# Editing a minibinder against a bacterial DUF3168 domain-containing protein

The target, a DUF3168 domain-containing protein from bacteria: MTASDFKLYAYSVPFLCGEQADPCCACAPLRPGRYATEINIHNWQGKPAPLLKRAIPLVLAGAVGGREPAVQAAKTLEALLLPAHNATMDDCCRLTALLLGAPPAGPLPLTAGILEIISTVELNVTAVYTASDGGGAPSIDVQQIVARTLTL

The starting binder, 72 residues long: SEEEEEDFRLQIRPIEIAVMYFDGEPKEDVERAAEEGIEIYREAARKSPKFAESYRFYIRILERIIARLRAQ

All structures and binding outcomes here were predicted by computation, and none was measured.

## The binder's scaffold

The first candidate carried E35→Q and I59→V. Assuming the binder acquired both, the complex was predicted to be about as stable as before. Neither position, on helices 2 and 3 respectively, made steady contact with the target before or after. Elsewhere, binder R68 gained a hydrogen bond to the backbone of target L152, to no evident benefit. The starting design remained the incumbent.

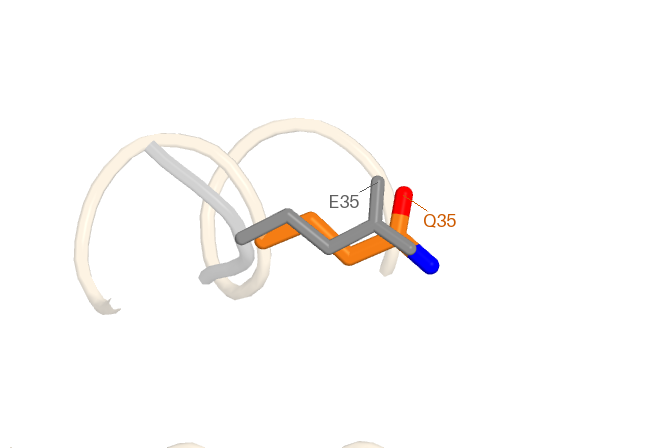
Binder edit E35→Q, with the old side chain gray and the new one orange; target residues, blue in close-ups, were too distant to draw. Dashes in these pictures mark polar contacts in a single prediction; the discussion ignores those that don't recur across predictions.

## Helix 1 and the target's strands

The variant with V19→L and Y41→F was judged likely to bind the target more avidly than the incumbent. On helix 1, binder V19 had rested against target I118, whereas the longer leucine also reached target L8 and R54. Binder position 41, on helix 2, had no steady target contact in either form. Binder Y58 picked up target F6, and binder E16 drew back from target L52. Fuller hydrophobic packing at position 19 was a plausible cause, though the edits were not tested apart. Both were carried forward.

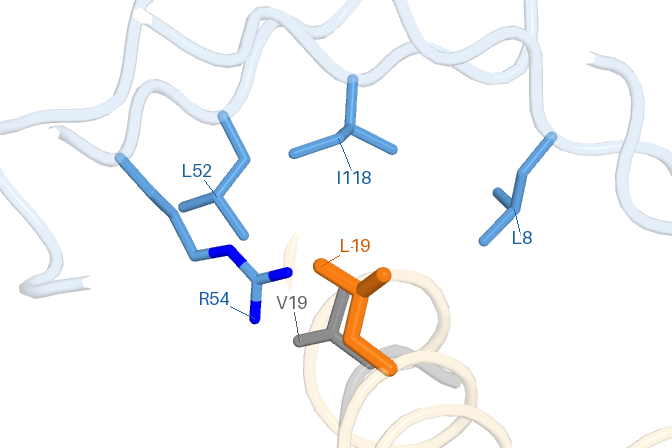
Binder edit V19→L with target L8, L52, R54 and I118.

Of note, I15→A with F22→L was expected to weaken the complex greatly. Binder I15 had nestled among target L8, P50, L52, I118 and T120, and alanine kept only L52. Further along helix 1, leucine at 22 retained target L150 and L152 and added L8. Binder F8, Q11 and L19 also lost packing. Shrinking I15 probably left a hollow in the interface, although the missing ring at 22 may have contributed. Neither edit was kept.

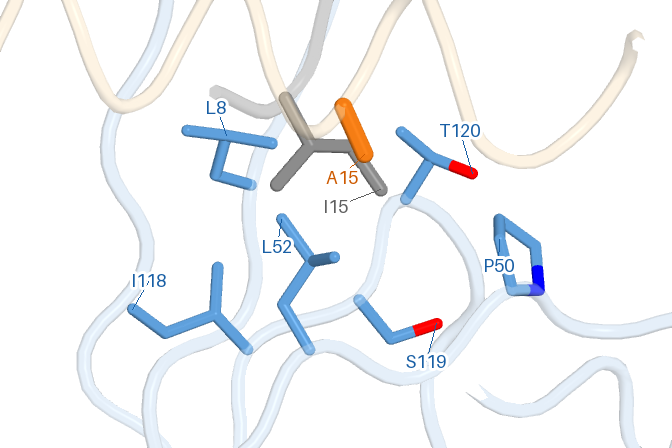
Binder edit I15→A with target L8, P50, L52, I118, S119 and T120.

Binding was next assessed for F8→V with R64→S, and the variant was computed to bind less strongly than the incumbent. Early in helix 1, binder F8 had lain across target A79, L80 and L81, but valine reached only L81. On helix 3, binder R64 had hydrogen-bonded to the backbone of target S4 and L152 and leaned on L152, while serine made no lasting contact. Both replacements appeared too short to span the gap, and the incumbent stood.

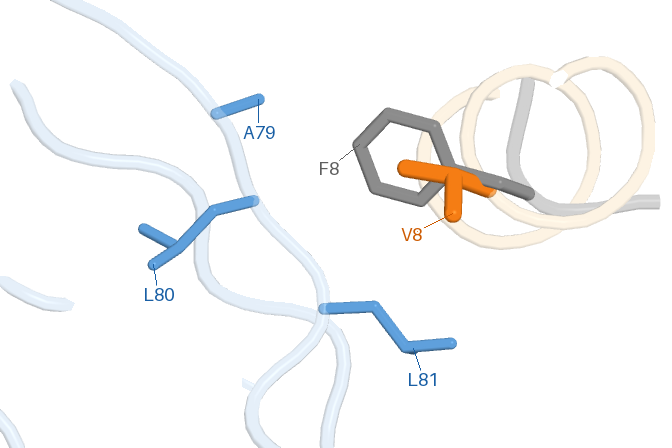
Binder edit F8→V with target A79, L80 and L81.

With E16→R and A18→F in helix 1, the modelled complex was far less stable. Binder E16 had only grazed target L52, and arginine settled against it. Binder A18 had brushed target F6, L8 and L152, and phenylalanine pressed on these as well as L150 and T151. However, binder F22 lost target L152, and binder R64 lost its bond to target S4. The bulky ring may have crowded its neighbours, but the contacts alone did not explain so large a drop. The pair was discarded.

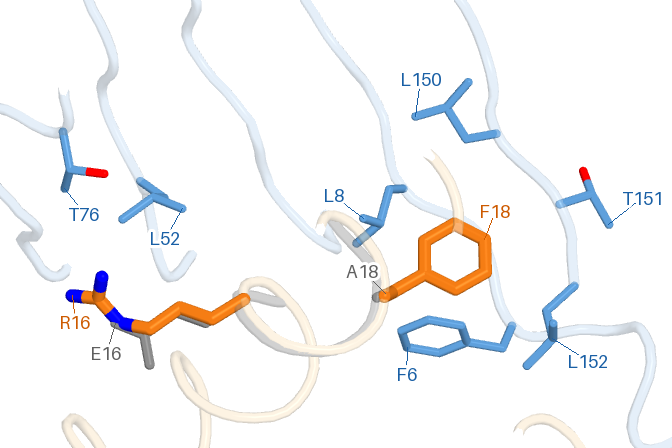
Binder edits A18→F and E16→R with target F6, L8, L52, L150, T151 and L152.

The candidate with F8→Y and R64→L was predicted to bind less avidly than the incumbent. Tyrosine kept target L80 and L81, but exchanged packing against A79 for a hydrogen bond to its backbone. Leucine at 64 touched target A3 and L152, yet its side chain could not supply arginine's hydrogen bonds. Binder A18, F57 and I61 gained packing, while binder Y58 lost target F6. The new contacts apparently did not repay the lost ones, and neither edit was adopted.

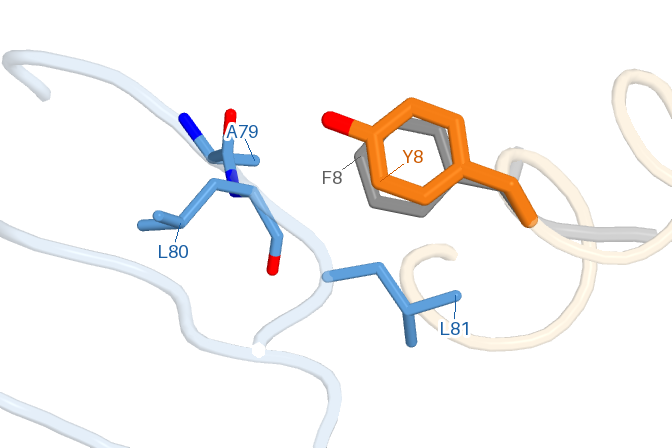
Binder edit F8→Y with target A79, L80 and L81.

## Around target F6 and L152

Together, F57→N and R68→Y were expected to weaken the complex. On helix 3, binder F57 had covered target S4 and F6, and binder R68 had lain against target L152. Neither replacement held a steady contact. Binder Y58 and R64 also lost packing, against target F6 and L152 respectively, which suggested that helix 3 had loosened at both ends of the target's chain. The incumbent was retained.

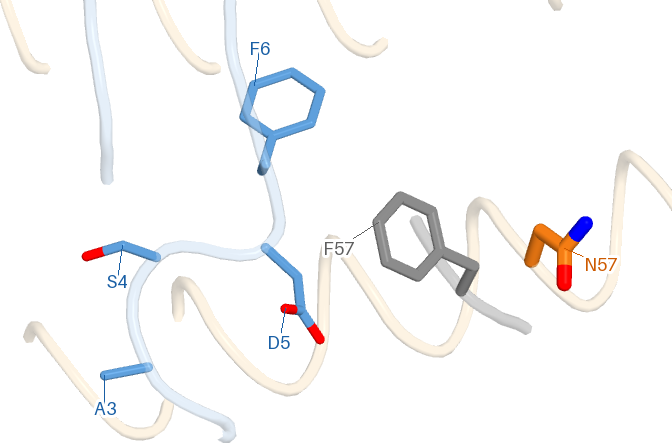
Binder edit F57→N with target A3, S4, D5 and F6.

When E53→S with I61→T was assessed, the variant bound more strongly than the incumbent in the prediction. Binder position 53 had no steady target contact before or after. Further along helix 3, binder I61 had touched target F6, and threonine touched both F6 and L152. Binder P14 also gained target F6, and binder F57 gained target D5. A smaller, still branched side chain at 61 may have let the helices seat closer, though its share was not isolated. Both edits joined the incumbent.

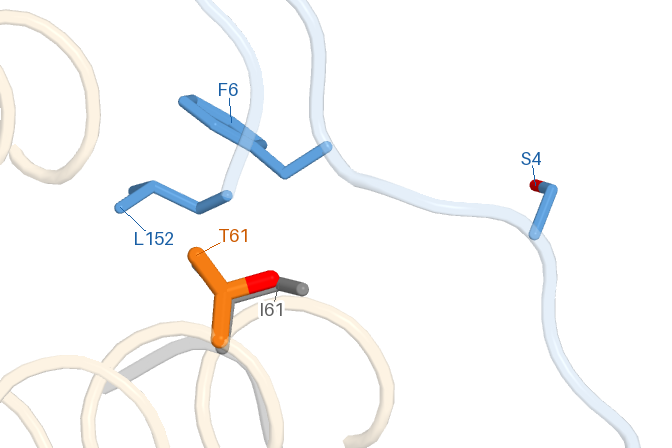
Binder edit I61→T with target S4, F6 and L152.

If the binder took on T61→N and R68→V, the complex was expected to be less stable. Asparagine kept target F6 but gave up L152, whereas valine at 68 still met L152 as arginine had. Binder A18 and I65 gained packing, but binder P14, I15 and L19 lost target F6, L52 and L8 respectively. Asparagine is more polar than threonine and lacks its methyl group, so it may have suited this greasy spot less well. The edits were dropped.

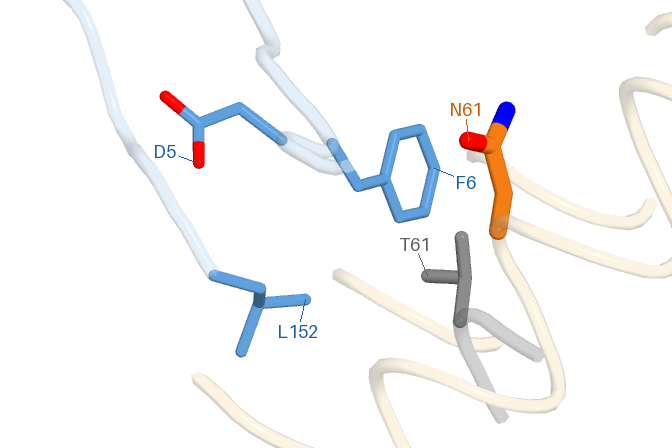
Binder edit T61→N with target D5, F6 and L152.

The Y21→W and F57→I variant was predicted to bind far less avidly than the incumbent. On helix 1, tryptophan met target L152 just as tyrosine had. Isoleucine at 57 lost the hold that phenylalanine had on target S4, D5 and F6. Binder L19 also parted from target L8, and binder R68 from target L152. Removing the flat ring beside target F6 was a likely cost, though tryptophan's bulk could have added to it. Neither edit went forward.

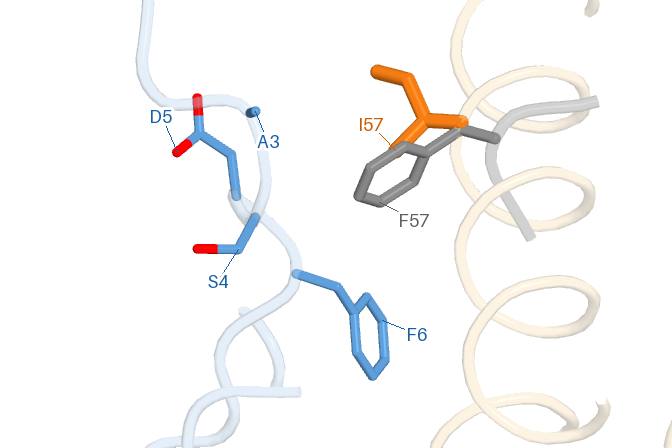
Binder edit F57→I with target A3, S4, D5 and F6.

The pairing of P14→M with E39→V was expected to strengthen the complex. Binder position 14 contacted target F6 as either proline or methionine, and position 39, on helix 2, had no steady target contact in either form. The gains appeared elsewhere, as binder F8 reached target P50 and binder F22 reached target L8. Proline interrupts a helix's backbone hydrogen bonding, so replacing it may have regularised helix 1 while keeping a nonpolar partner for target F6. An effect of V39 could not be excluded. This candidate became the incumbent.

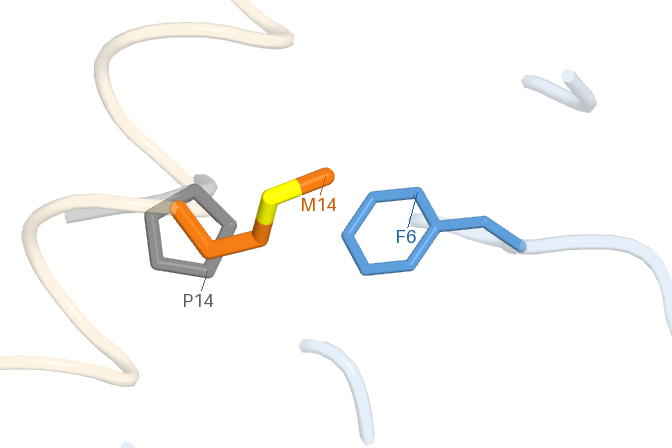
Binder edit P14→M with target F6.

For M14→Q with L19→Q, computed binding was weaker than the incumbent's. Glutamine at 14 still touched target F6. Binder L19 had rested on target L8 and I118, while glutamine touched R54 and I118. Binder I15 gained target I118, and binder Y58 lost target F6. Burying polar amides against hydrophobic residues costs them their hydrogen bonds to water, which may explain the decline. The incumbent was unchanged.

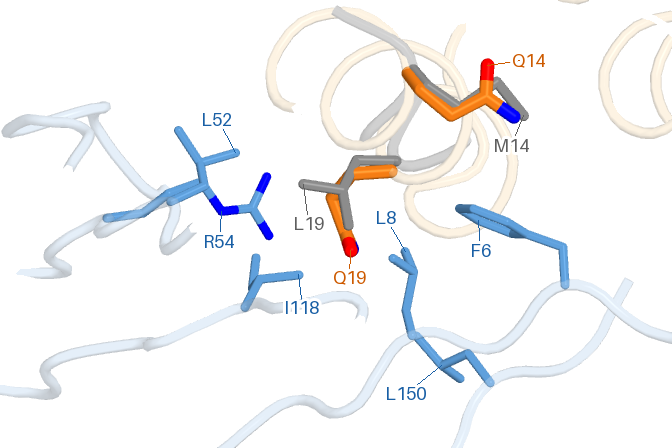
Binder edits L19→Q and M14→Q with target F6, L8, L52, R54, I118 and L150.

## Around target P50, L80 and the chain ends

Assuming the binder acquired F8→M and I65→W, the predicted complex was far less stable. Binder F8 had spanned target P50, A79, L80 and L81, but methionine kept only L80 and L81. On helix 3, tryptophan at 65 retained target L152, added a hydrogen bond to its backbone and reached F6. Meanwhile binder F22 lost target L8 and T151, and binder T61 lost target L152. Thinner coverage at 8 and crowding at 65 were both plausible causes. The candidate was set aside.

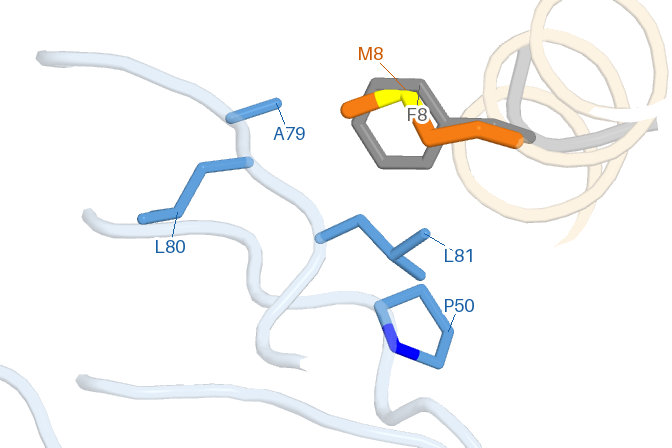
Binder edit F8→M with target P50, A79, L80 and L81.

The variant carrying I15→R and F57→L was expected to bind far less avidly than the incumbent. Arginine kept isoleucine's contacts with target P50, L52 and T120 and hydrogen-bonded to T120 and the P50 backbone, but it lost L8. Leucine at 57 held target S4 and let go of D5 and F6. Binder F22 also lost target T151. A charge in a largely nonpolar pocket, together with the missing ring, probably outweighed the new bonds. Both edits were left behind.

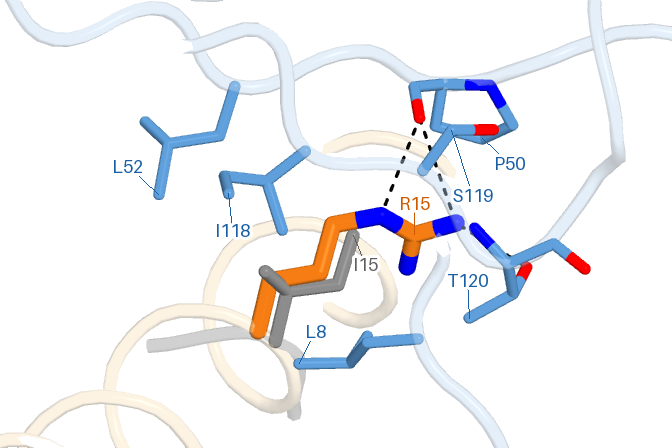
Binder edit I15→R with target L8, P50, L52, I118, S119 and T120.

Combining F8→Y with F57→I was predicted to weaken the complex. Tyrosine stayed against target P50, L80 and L81 and bonded to the backbone of A79 and L80, though it no longer packed against A79. Isoleucine merely skimmed target S4 and F6, where phenylalanine had made steady contact, and binder F22 and R68 lost packing too. Each edit had already appeared in a losing pair, and this one did not separate their effects. The incumbent stood.

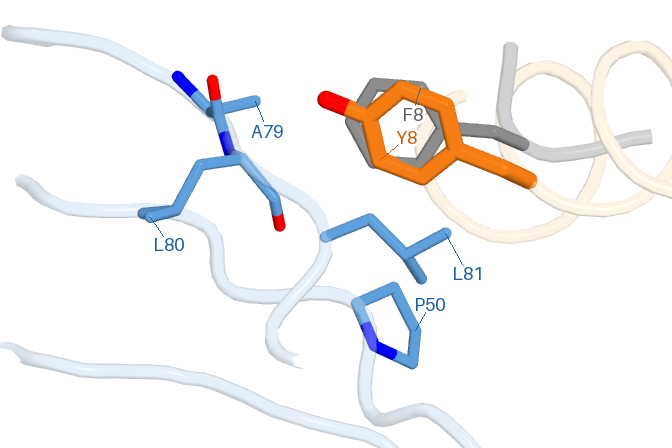
Binder edit F8→Y with target P50, A79, L80 and L81.

Assessed next, the F8→Y and I15→L variant was modelled as binding less strongly than the incumbent. Tyrosine kept target L80 and L81 and bonded to the L80 backbone, but lost P50 and A79. Leucine at 15 kept target L8 and L52 while trading P50 and T120 for I118 and S119. Binder L19 lost target L8. Since leucine and isoleucine are isomers, the shift suggested that shape mattered in this pocket as well as hydrophobicity. Neither edit was kept.

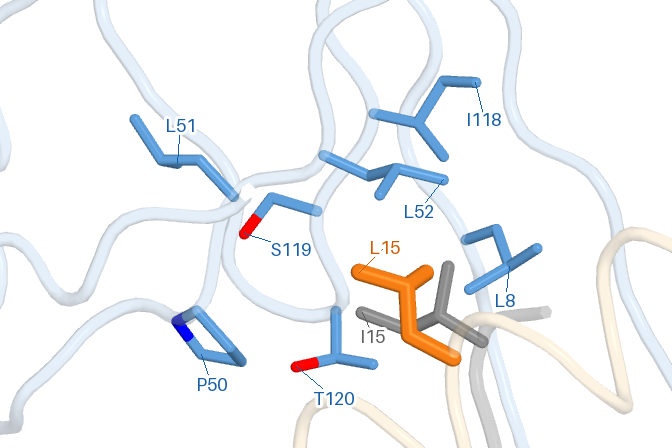
Binder edit I15→L with target L8, P50, L52, I118, S119 and T120.

With S1→G and R64→K, the complex was computed to be about as stable as before. The binder's first residue, in a loop, had no lasting target contact either way. Lysine at 64 preserved arginine's hydrogen bond to the backbone of target L152, and added packing there and a salt bridge to target D5. Salt bridges open to water often yield little, which may be why this one brought no clear gain. The incumbent was retained.

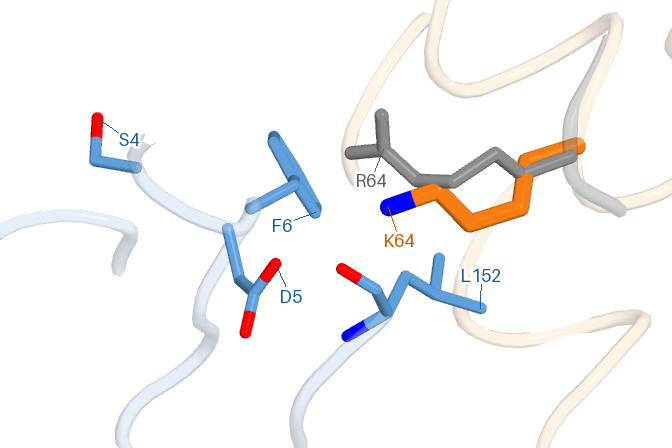
Binder edit R64→K with target S4, D5, F6 and L152.

The candidate with I15→Y and F22→M was predicted to bind less avidly than the incumbent. Tyrosine kept all of isoleucine's partners, added target I118 and S119, and hydrogen-bonded to P50 and T120. Methionine at 22 held target L150 and L152 but lost L8 and T151, and binder I65 and R68 both left target L152. The larger residue at 15 may have shifted the binder, or the ring at 22 may have been missed. The pair was not adopted.

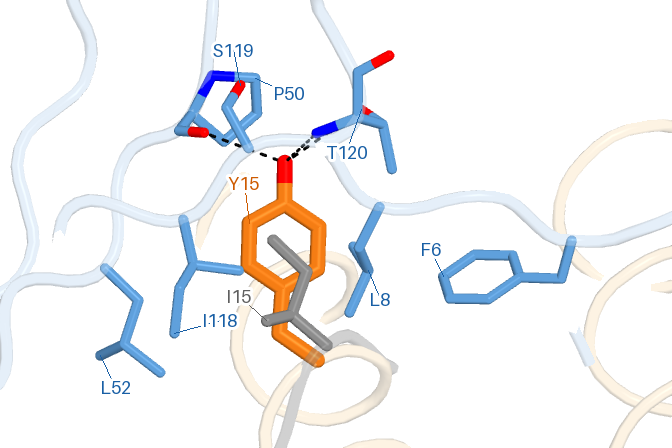
Binder edit I15→Y with target F6, L8, P50, L52, I118, S119 and T120.

## The whole interface

The best design carried V19→L, Y41→F, E53→S, I61→T, P14→M and E39→V. It was predicted to bind far better than the starting design, and its interface was modelled with confidence.

Its sequence: SEEEEEDFRLQIRMIEIALMYFDGEPKEDVERAAEEGIVIFREAARKSPKFASSYRFYIRTLERIIARLRAQ

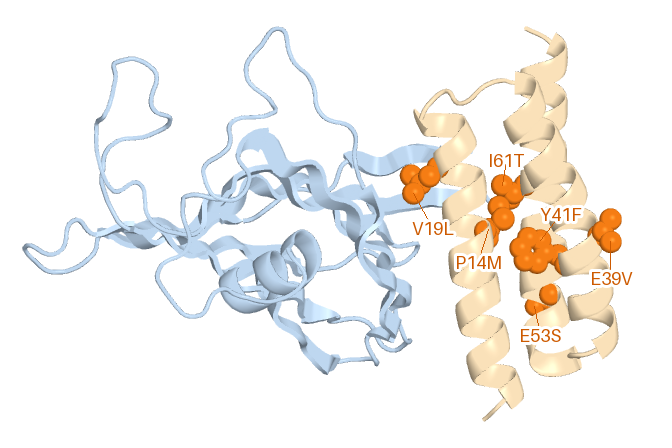
The final complex, with the target pale blue, the binder pale orange and the side chains that differ from the start as orange spheres.

Because edits came in pairs, preferences at single positions remained inferences. On helix 1, the predictions favored a closely fitted hydrophobic face. This meant phenylalanine at 8 over target P50 and A79 to L81, and isoleucine at 15 among target L8, P50, L52 and T120. Methionine at 14 and a small alanine at 18 met target F6, leucine at 19 bridged target L8 and I118, and phenylalanine at 22 covered target L8 and L150 to L152. Binder D23, never edited, formed a salt bridge with target R54.

On helix 3, the predictions favored an aromatic ring at 57 beside target F6, a compact threonine at 61 against target F6 and L152, and a long basic residue at 64, arginine or lysine, bonding to the target's L152 backbone. Binder Y21, I65 and R68 completed the packing around that terminal leucine.

The predictions disfavored candidates that removed the rings at binder positions 8, 22 or 57, replaced I15, put amides at 14, 19 or 61, or added bulk at 18, 21 or 65. Extra hydrogen bonds from positions 8 and 15 never came with a predicted gain, so well-fitted nonpolar packing appeared to be what this target wanted most.